Engineer: The target is a bacterial protein containing the N-terminal domain of the type II secretion protein GspE.

Its sequence is: MAKRFITKVIGEVLLERGVINRDELEKGLAHQKKHGGLMGQALIQLGFVTEEEVALALTAQYGFPYLPLTHYEIDAELIALIPEPIARQYCLIAVDRIGNALTLAMADPSNTEAIAEIEMLTKCVVQTFVSTPSDISQAIETYYKKRAASSRPPSGPVEAPQGKPSAGS

The starting design, a 73-residue minibinder, is: SREERIRRYRQRVKRKFKMLVRAWVLTKVAQYDAEAAGDTELAQDLKNLADDVHEYRQGLIARADAQDALNAQ

Computed backbone of the complex, before any changes:
């Protein structure tokens, strides 16, 4: 049986894991009070934690597994399911699909509005993994750029697979 | 060659990792379907199975990291 519902504040999860100390937690709270925003982001901006450490703590809070995107090969055809501006807006990327089950890597898996929009757009049921914002941004840059190059009709001049015409030089 | 064996090993690890991620996703879909049907016992069994798949996947990554460290020596 699952434990009774327990939701810990991200700062306390990081403290329990020994990633930050109490002084760093207090500084993070002060930063959040002064500037707004999420505790994890405040601690990153203050240099007390890494994006990966925050992502792992978020998995503990919400129960979504962490996906190291550098170990996962994304099928380039999946990128067509989600327009690049939407992927960047929500900081997410499609990483797999099995039938109508679409797997996303997200920086914030609690963003149910993003999930609902993706389900409407793709007609799929979304399953989520947590990845860092930096890994997601790099994956978007890599895979959407590859798709754009692959989907262009080969006109030949840049790709010139048959070599360069001698008359052109 | 040693470099080819290391490359093939890494490809096998990547393939296994992807299959375990896919297995976890399918098990979670089945869990949610059981919850929607009101079958709480099956839903709990499927959650436990998904947790087991997750633990095995974490072990695969740990063993692969250890092997990569040995290969770097």
């Amino acid at each position: 049986m699952a434990k009774r519902f327990i939701t810990k504040v991200i700062g306390e999860v990081l403290l329990e894991r020994g990633v930050i100390n109490r002084d760093e937690l207090e500084k993070g709270l002060a930063h959040q009070k002064k500037h707004g925003g999420l505790m994890g982001q405040a601690l990153i901006q203050l240099g007390f934690v890494t994006e990966e450490e925050v992502a792992l703590a978020l998995t503990a809070q919400y129960g979504f597994p962490y996906l190291p995107l550098t170990h996962y090969e994304i099928d380039a055809e999946l990128i067509a399911l989600i327009p690049e501006p939407i992927a960047r807006q929500y900081c997410l990327i499609a990483v797999d699909r099995i039938g109508n089950a679409l797997t996303l890597a997200m920086a914030d898996p609690s963003n149910t509005e993003a999930i609902a929009e993706i389900e409407m757009l793709t007609k799929c049921v979304v399953q989520t993994f947590v990845s860092t914002p930096s890994d997601i941004s790099q994956a978007i840059e890599t895979y959407y750029k590859k798709r754009a190059a692959s989907s262009r009709p080969p006109s030949g001049p840049v790709e010139a697979p048959q070599g360069k015409p001698s008359a052109g030089s | 060659s040693r470099e080819e064996r290391i490359r093939r090993y890494r490809q096998r690890v990547k393939r296994k990792f992807k299959m375990l991620v896919r297995a976890w996703v399918l098990t979670k879909v089945a869990q949610y379907d059981a919850e929607a049907a009101g079958d709480t016992e099956l839903a709990q069994d499927l959650k436990n199975l998904a947790d087991d798949v997750h633990e095995y996947r974490q072990g695969l990554i740990a063993r692969a990291d250890a092997q990569d460290a040995l290969n770097a020596q």

Where is the site?

Analyst: It spans target loops, including the stretch from Pro65 to Glu73, and strands carrying Asp96, Ile98, Gln127 and Phe129. The binder's first helix lies across both. Every structure and binding outcome here is computed, and none is measured.

Engineer: In that helix, Lys18 rests against the target's Tyr72 and hydrogen-bonds to its Glu73 backbone. Is there any binding benefit from K18I?

Analyst: None. It's predicted to be a severe liability, and the variant has no reliable modelled placement. Isoleucine lacks lysine's reach and charged tip, which may both matter here.

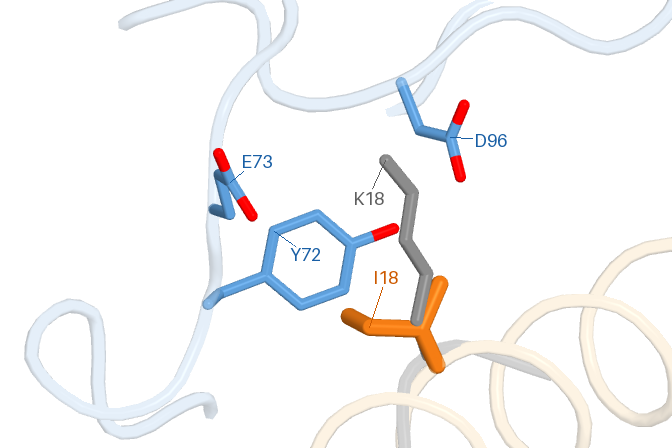
K18I is laid onto the earlier design's pose, with the old side chain gray, the new one orange, and target Tyr72, Glu73 and Asp96 blue. Here and below, any dashes link polar atoms that lie close in one sampled model; the description keeps to bonds found in a majority of the models.

Engineer: The binder's Phe17 touches target Leu67, Pro68, His71 and Tyr72. Predict the outcome of F17L on complex formation.

Analyst: Complex formation is predicted to be strongly favoured, making this the best design so far and the base for the next variant. Leucine keeps those contacts except Pro68. Binder Val13 and Ala64 now pack against target His71, and binder Asp65 hydrogen-bonds to it. The smaller side chain probably lets both helices settle around that histidine.

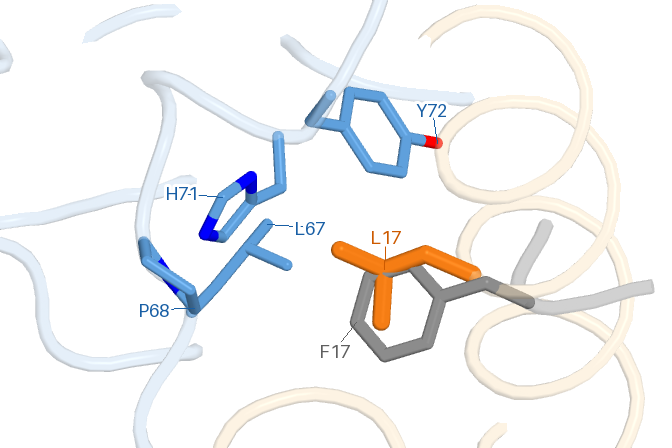
F17L is shown with target Leu67, Pro68, His71 and Tyr72.

Engineer: Ala64, in the binder's second helix, now touches target His71. How does predicted affinity change with A64L?

Analyst: Predicted affinity falls, so alanine stays. Leucine finds no stable contact, while binder Val13 loses target His71 and binder Leu17 loses target Leu67 and Tyr72. The added bulk may push the binder off this loop.

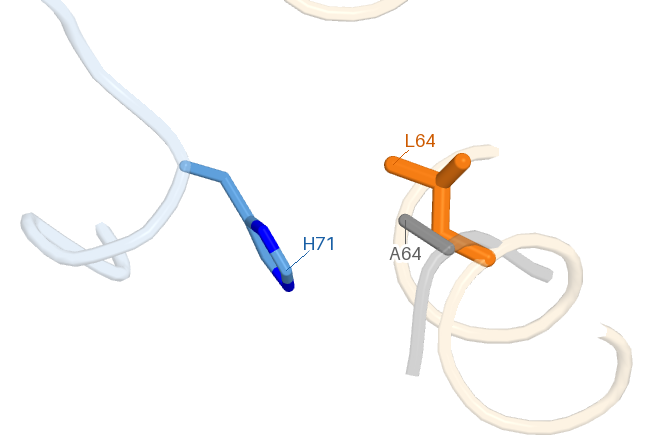
A64L is shown beside target His71.

Engineer: The binder's neighbouring Asp65 hydrogen-bonds to that same histidine. What's the effect of D65H on binding?

Analyst: Neutral, by prediction, and aspartate stays. The new histidine only grazes target Glu52, Pro68 and His71, but binder Asp68 picks up a hydrogen bond to His71, which may compensate.

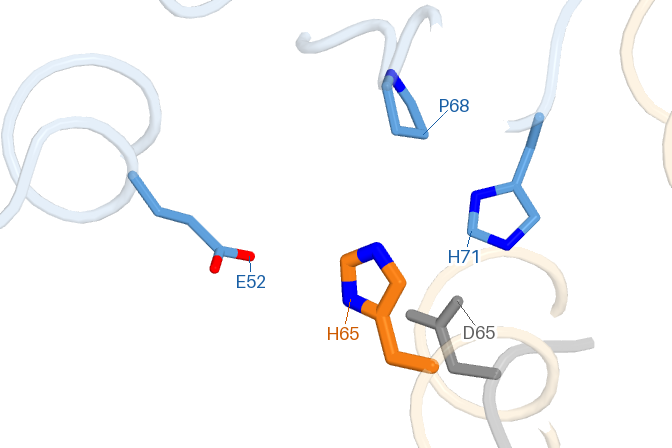
D65H is shown with target Glu52, Pro68 and His71.

Engineer: In the first helix, Trp24 lies against target Pro65 and Phe129, while the binder's Val29 brushes target Gln127. Is there any binding benefit from W24Y with V29T?

Analyst: No predicted benefit, no harm, and the pair isn't kept. Tyrosine retains both of tryptophan's partners, suggesting that the smaller ring suffices. Threonine and the binder's Val25 backbone hydrogen-bond to target Gln127. Binder Lys14 gains target Glu73, while binder Val13 loses target His71. The new hydrogen bonds may only repay the cost of displacing water.

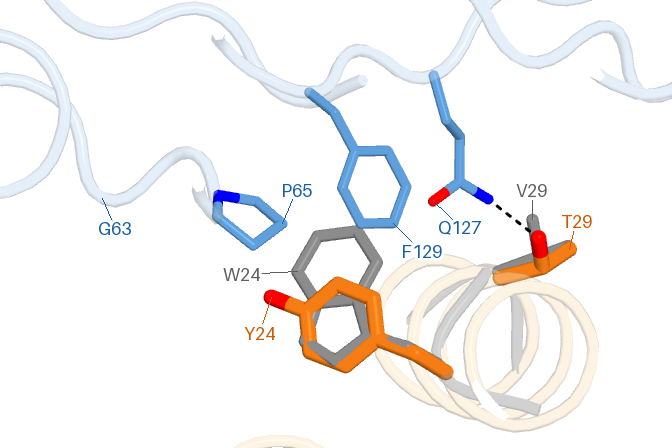
W24Y and V29T are shown near target Pro65, Gln127 and Phe129, with the old binder laid onto the new pose.

Engineer: The binder's Leu26 packs against target Ile98. Predict the outcome of L26P on complex formation.

Analyst: Complex formation is predicted to be disfavoured, so leucine stays. Proline still touches Ile98, so the contacts don't explain the loss. It probably strains the first helix, since it cannot donate a backbone hydrogen bond.

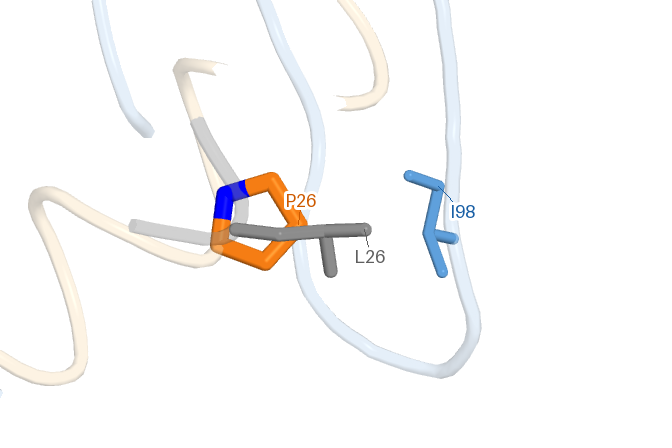
L26P is shown beside target Ile98.

Engineer: In the best design so far, Lys18 touches target Tyr72 and forms a salt bridge with target Asp75. Describe the change in predicted affinity from K18L.

Analyst: Predicted affinity falls sharply, and lysine stays. As with isoleucine, no dependable bound arrangement emerges. Leucine suits helices well, so the likelier problem in both cases is losing a positive charge near the target's acidic residues.

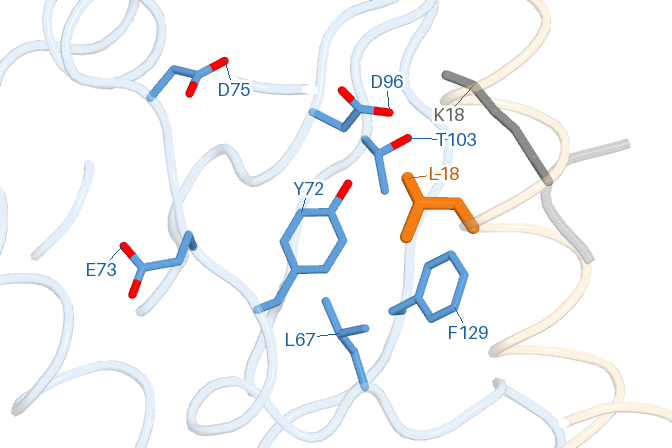
K18L is shown with target residues including Tyr72, Glu73, Asp75 and Asp96.

Engineer: Tyr32 in the first helix touches target Met1, and His54 in the second grazes target Thr59 and Pro65. What's the effect of Y32V with H54Y on binding?

Analyst: Negative, as modelled, so neither is kept. Valine has no lasting target contact. The new tyrosine packs against target Pro65 and hydrogen-bonds to the target's Tyr66 backbone, but binder Val25 loses target Gln127. The losses may outweigh the gains, though neither substitution can be blamed alone.

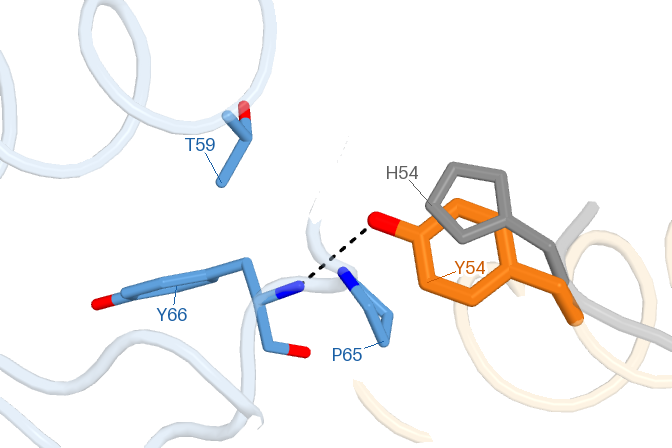
H54Y is shown with target Thr59, Pro65 and Tyr66.

Engineer: The binder's Leu17 sits against target Leu67, His71 and Tyr72. Is there any binding benefit from L17Y?

Analyst: None. It's a large predicted liability. Tyrosine keeps those partners and adds target Pro68, and binder Lys18 hydrogen-bonds to the target's Glu73 backbone. However, binder Val13 and Ala64 lose target His71, and binder Ile61 loses target Pro68. Like phenylalanine, tyrosine seems to crowd its neighbours off the loop.

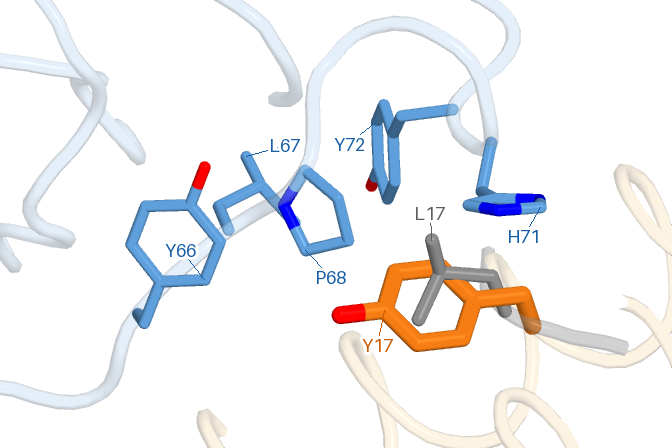
L17Y is shown with target Tyr66, Leu67, Pro68, His71 and Tyr72.

Engineer: Starting again from the binder's Leu17 and those same contacts, predict the outcome of L17N on complex formation.

Analyst: It's predicted to leave complex formation about the same, and leucine stays. Asparagine trades the packing for a hydrogen bond to the target's His71 backbone. It is close to leucine in size, so fit may matter more here than hydrophobicity.

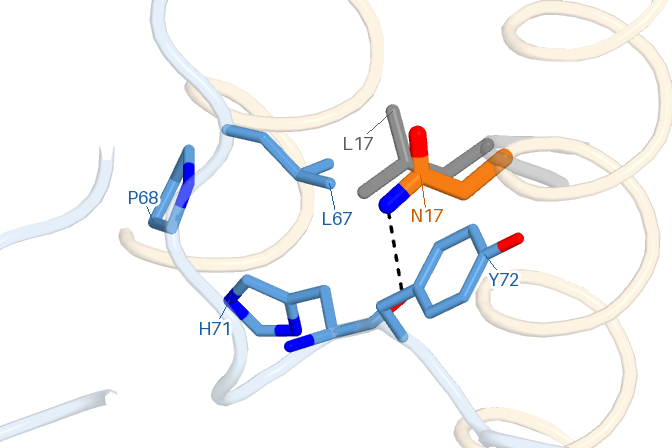
L17N is shown with target Leu67, Pro68, His71 and Tyr72.

Engineer: While the binder's Leu17 touches that loop, its Arg22 packs against target Asp96 and Ile98, forming a salt bridge with the aspartate. How does predicted affinity change with L17I and R22K together?

Analyst: Predicted affinity falls, and both are dropped. Lysine preserves arginine's contacts, salt bridge included. Isoleucine loses target Leu67, which binder Val21 picks up, and binder Val25 loses target Gln127. Isoleucine's branch near the backbone may fit poorly, but this variant doesn't separate the two substitutions.

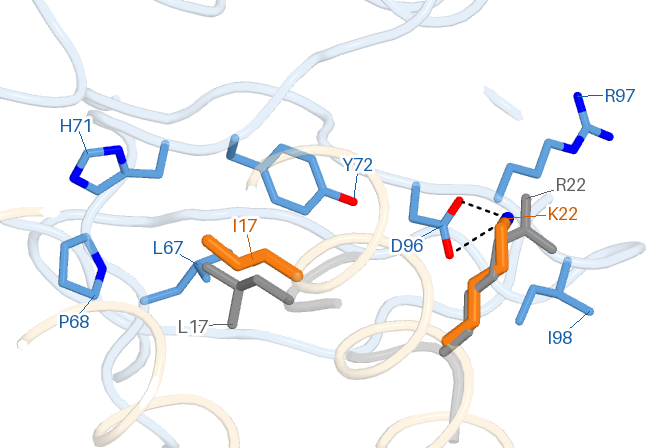
L17I and R22K are shown with target residues including Leu67, His71, Tyr72, Asp96 and Ile98.

Engineer: The binder's Trp24 touches target Pro65 and Phe129, and its Arg57, in the second helix, hydrogen-bonds to the target's Tyr66 backbone. What's the effect of W24Y with R57M on binding?

Analyst: Positive, by prediction, and this becomes the best design so far. Tyrosine keeps both contacts, and methionine joins it on target Phe129. Binder His54 takes over the bond to target Tyr66, while binder Val21 and Val25 gain target Leu67 and Thr103, respectively. Fuller hydrophobic packing around Phe129 may be the reason. The earlier neutral pair containing W24Y hints that methionine matters, but neither substitution appears alone.

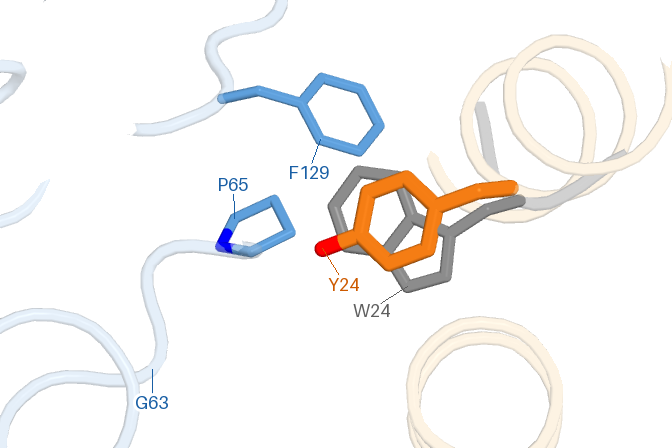
W24Y is shown with target Gly63, Pro65 and Phe129.

Engineer: The binder's Val25 now touches target Thr103 and Gln127, and its Met57 touches target Phe129. Is there any binding benefit from V25R with M57L?

Analyst: None. The pair is a predicted liability and isn't kept. Arginine touches target Ala101 and Gln127, and leucine meets target Leu67 instead of Phe129. Binder Lys14 gains target Glu73, but binder Val13, Leu17 and Lys18 lose target His71, Leu67 and Tyr72, respectively. Either arginine's bulk or leucine's shorter reach could be shifting the binder.

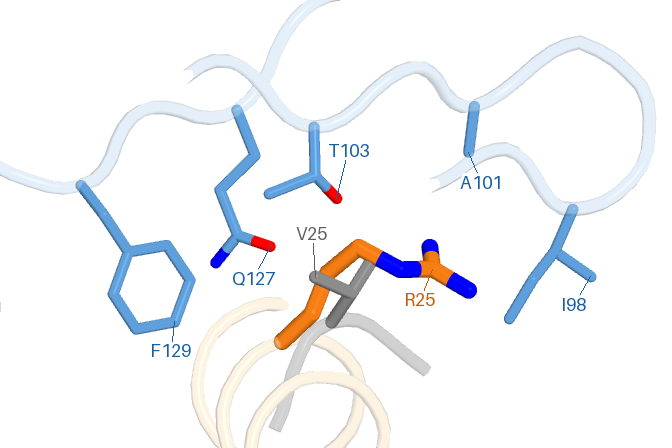
V25R is shown with target Ile98, Ala101, Thr103, Gln127 and Phe129.

Engineer: The binder's His54 rests on target Pro65 and hydrogen-bonds to the target's Tyr66 backbone. Predict the outcome of H54N on complex formation.

Analyst: Complex formation is predicted to be favoured, so asparagine joins the best design so far. It keeps the proline contact without the hydrogen bond. Binder Lys14, Val25 and Met57 gain target His71, Phe129 and Pro65, respectively. A smaller residue here plausibly lets the others pack more closely.

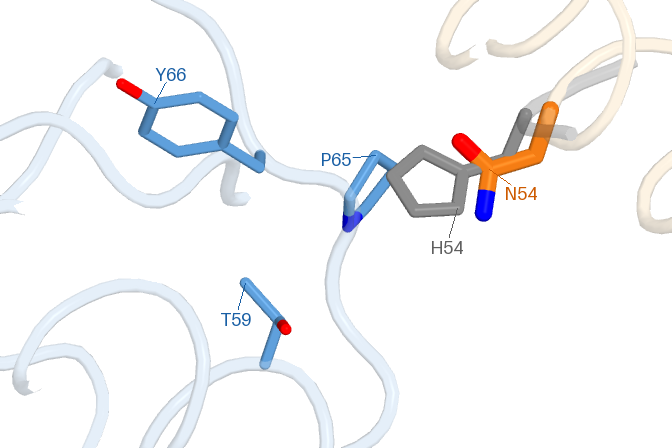
H54N is shown with target Thr59, Pro65 and Tyr66.

Engineer: The binder's Arg22 still touches target Ile98 and forms its salt bridge with target Asp96. Describe the change in predicted affinity from R22N.

Analyst: Predicted affinity holds steady, and arginine stays. Asparagine keeps only the Ile98 contact, but binder Lys18 forms a salt bridge with target Asp96, which may cover the loss.

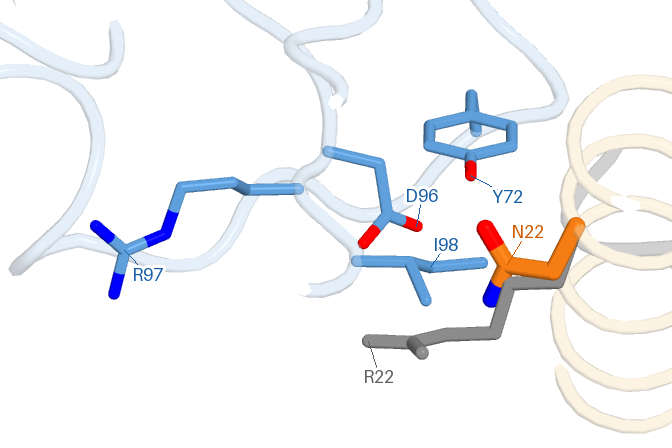
R22N is shown with target Tyr72, Asp96, Arg97 and Ile98.

Engineer: Which design is best overall?

Analyst: The one carrying F17L, W24Y, H54N and R57M. It is predicted to bind far better than the start, and its interface is modelled with confidence.

Its sequence is: SREERIRRYRQRVKRKLKMLVRAYVLTKVAQYDAEAAGDTELAQDLKNLADDVNEYMQGLIARADAQDALNAQ

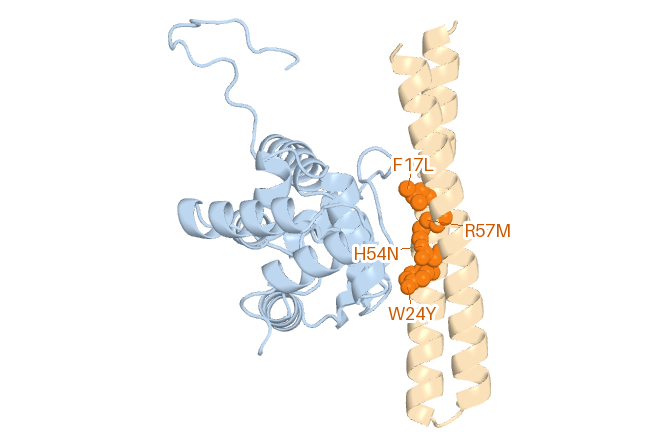
The whole final complex is shown with the target pale blue, the binder pale orange, and side chains that differ from the start as orange spheres.

Engineer: So what does this target want from a binder?

Analyst: On the first helix, the predictions favour lysine at 18, near the target's acidic residues, and a medium-sized residue such as leucine or asparagine at 17, beside target His71. Binder Val21, Tyr24 and Val25, with Met57 from the second helix, form a largely hydrophobic cluster around target Phe129, while binder Leu26 covers target Ile98. The second helix fares best with compact residues at two spots, Asn54 against target Pro65 and Ala64 against target His71. Binder positions 22 and 65 each tolerate a polar replacement, apparently because a neighbour takes over the bond.

The predictions argue against aromatic rings at binder position 17, aliphatic replacements at 18, proline at 26 and extra bulk at 64. Across the site, they favour side chains that leave their neighbours room to reach the target.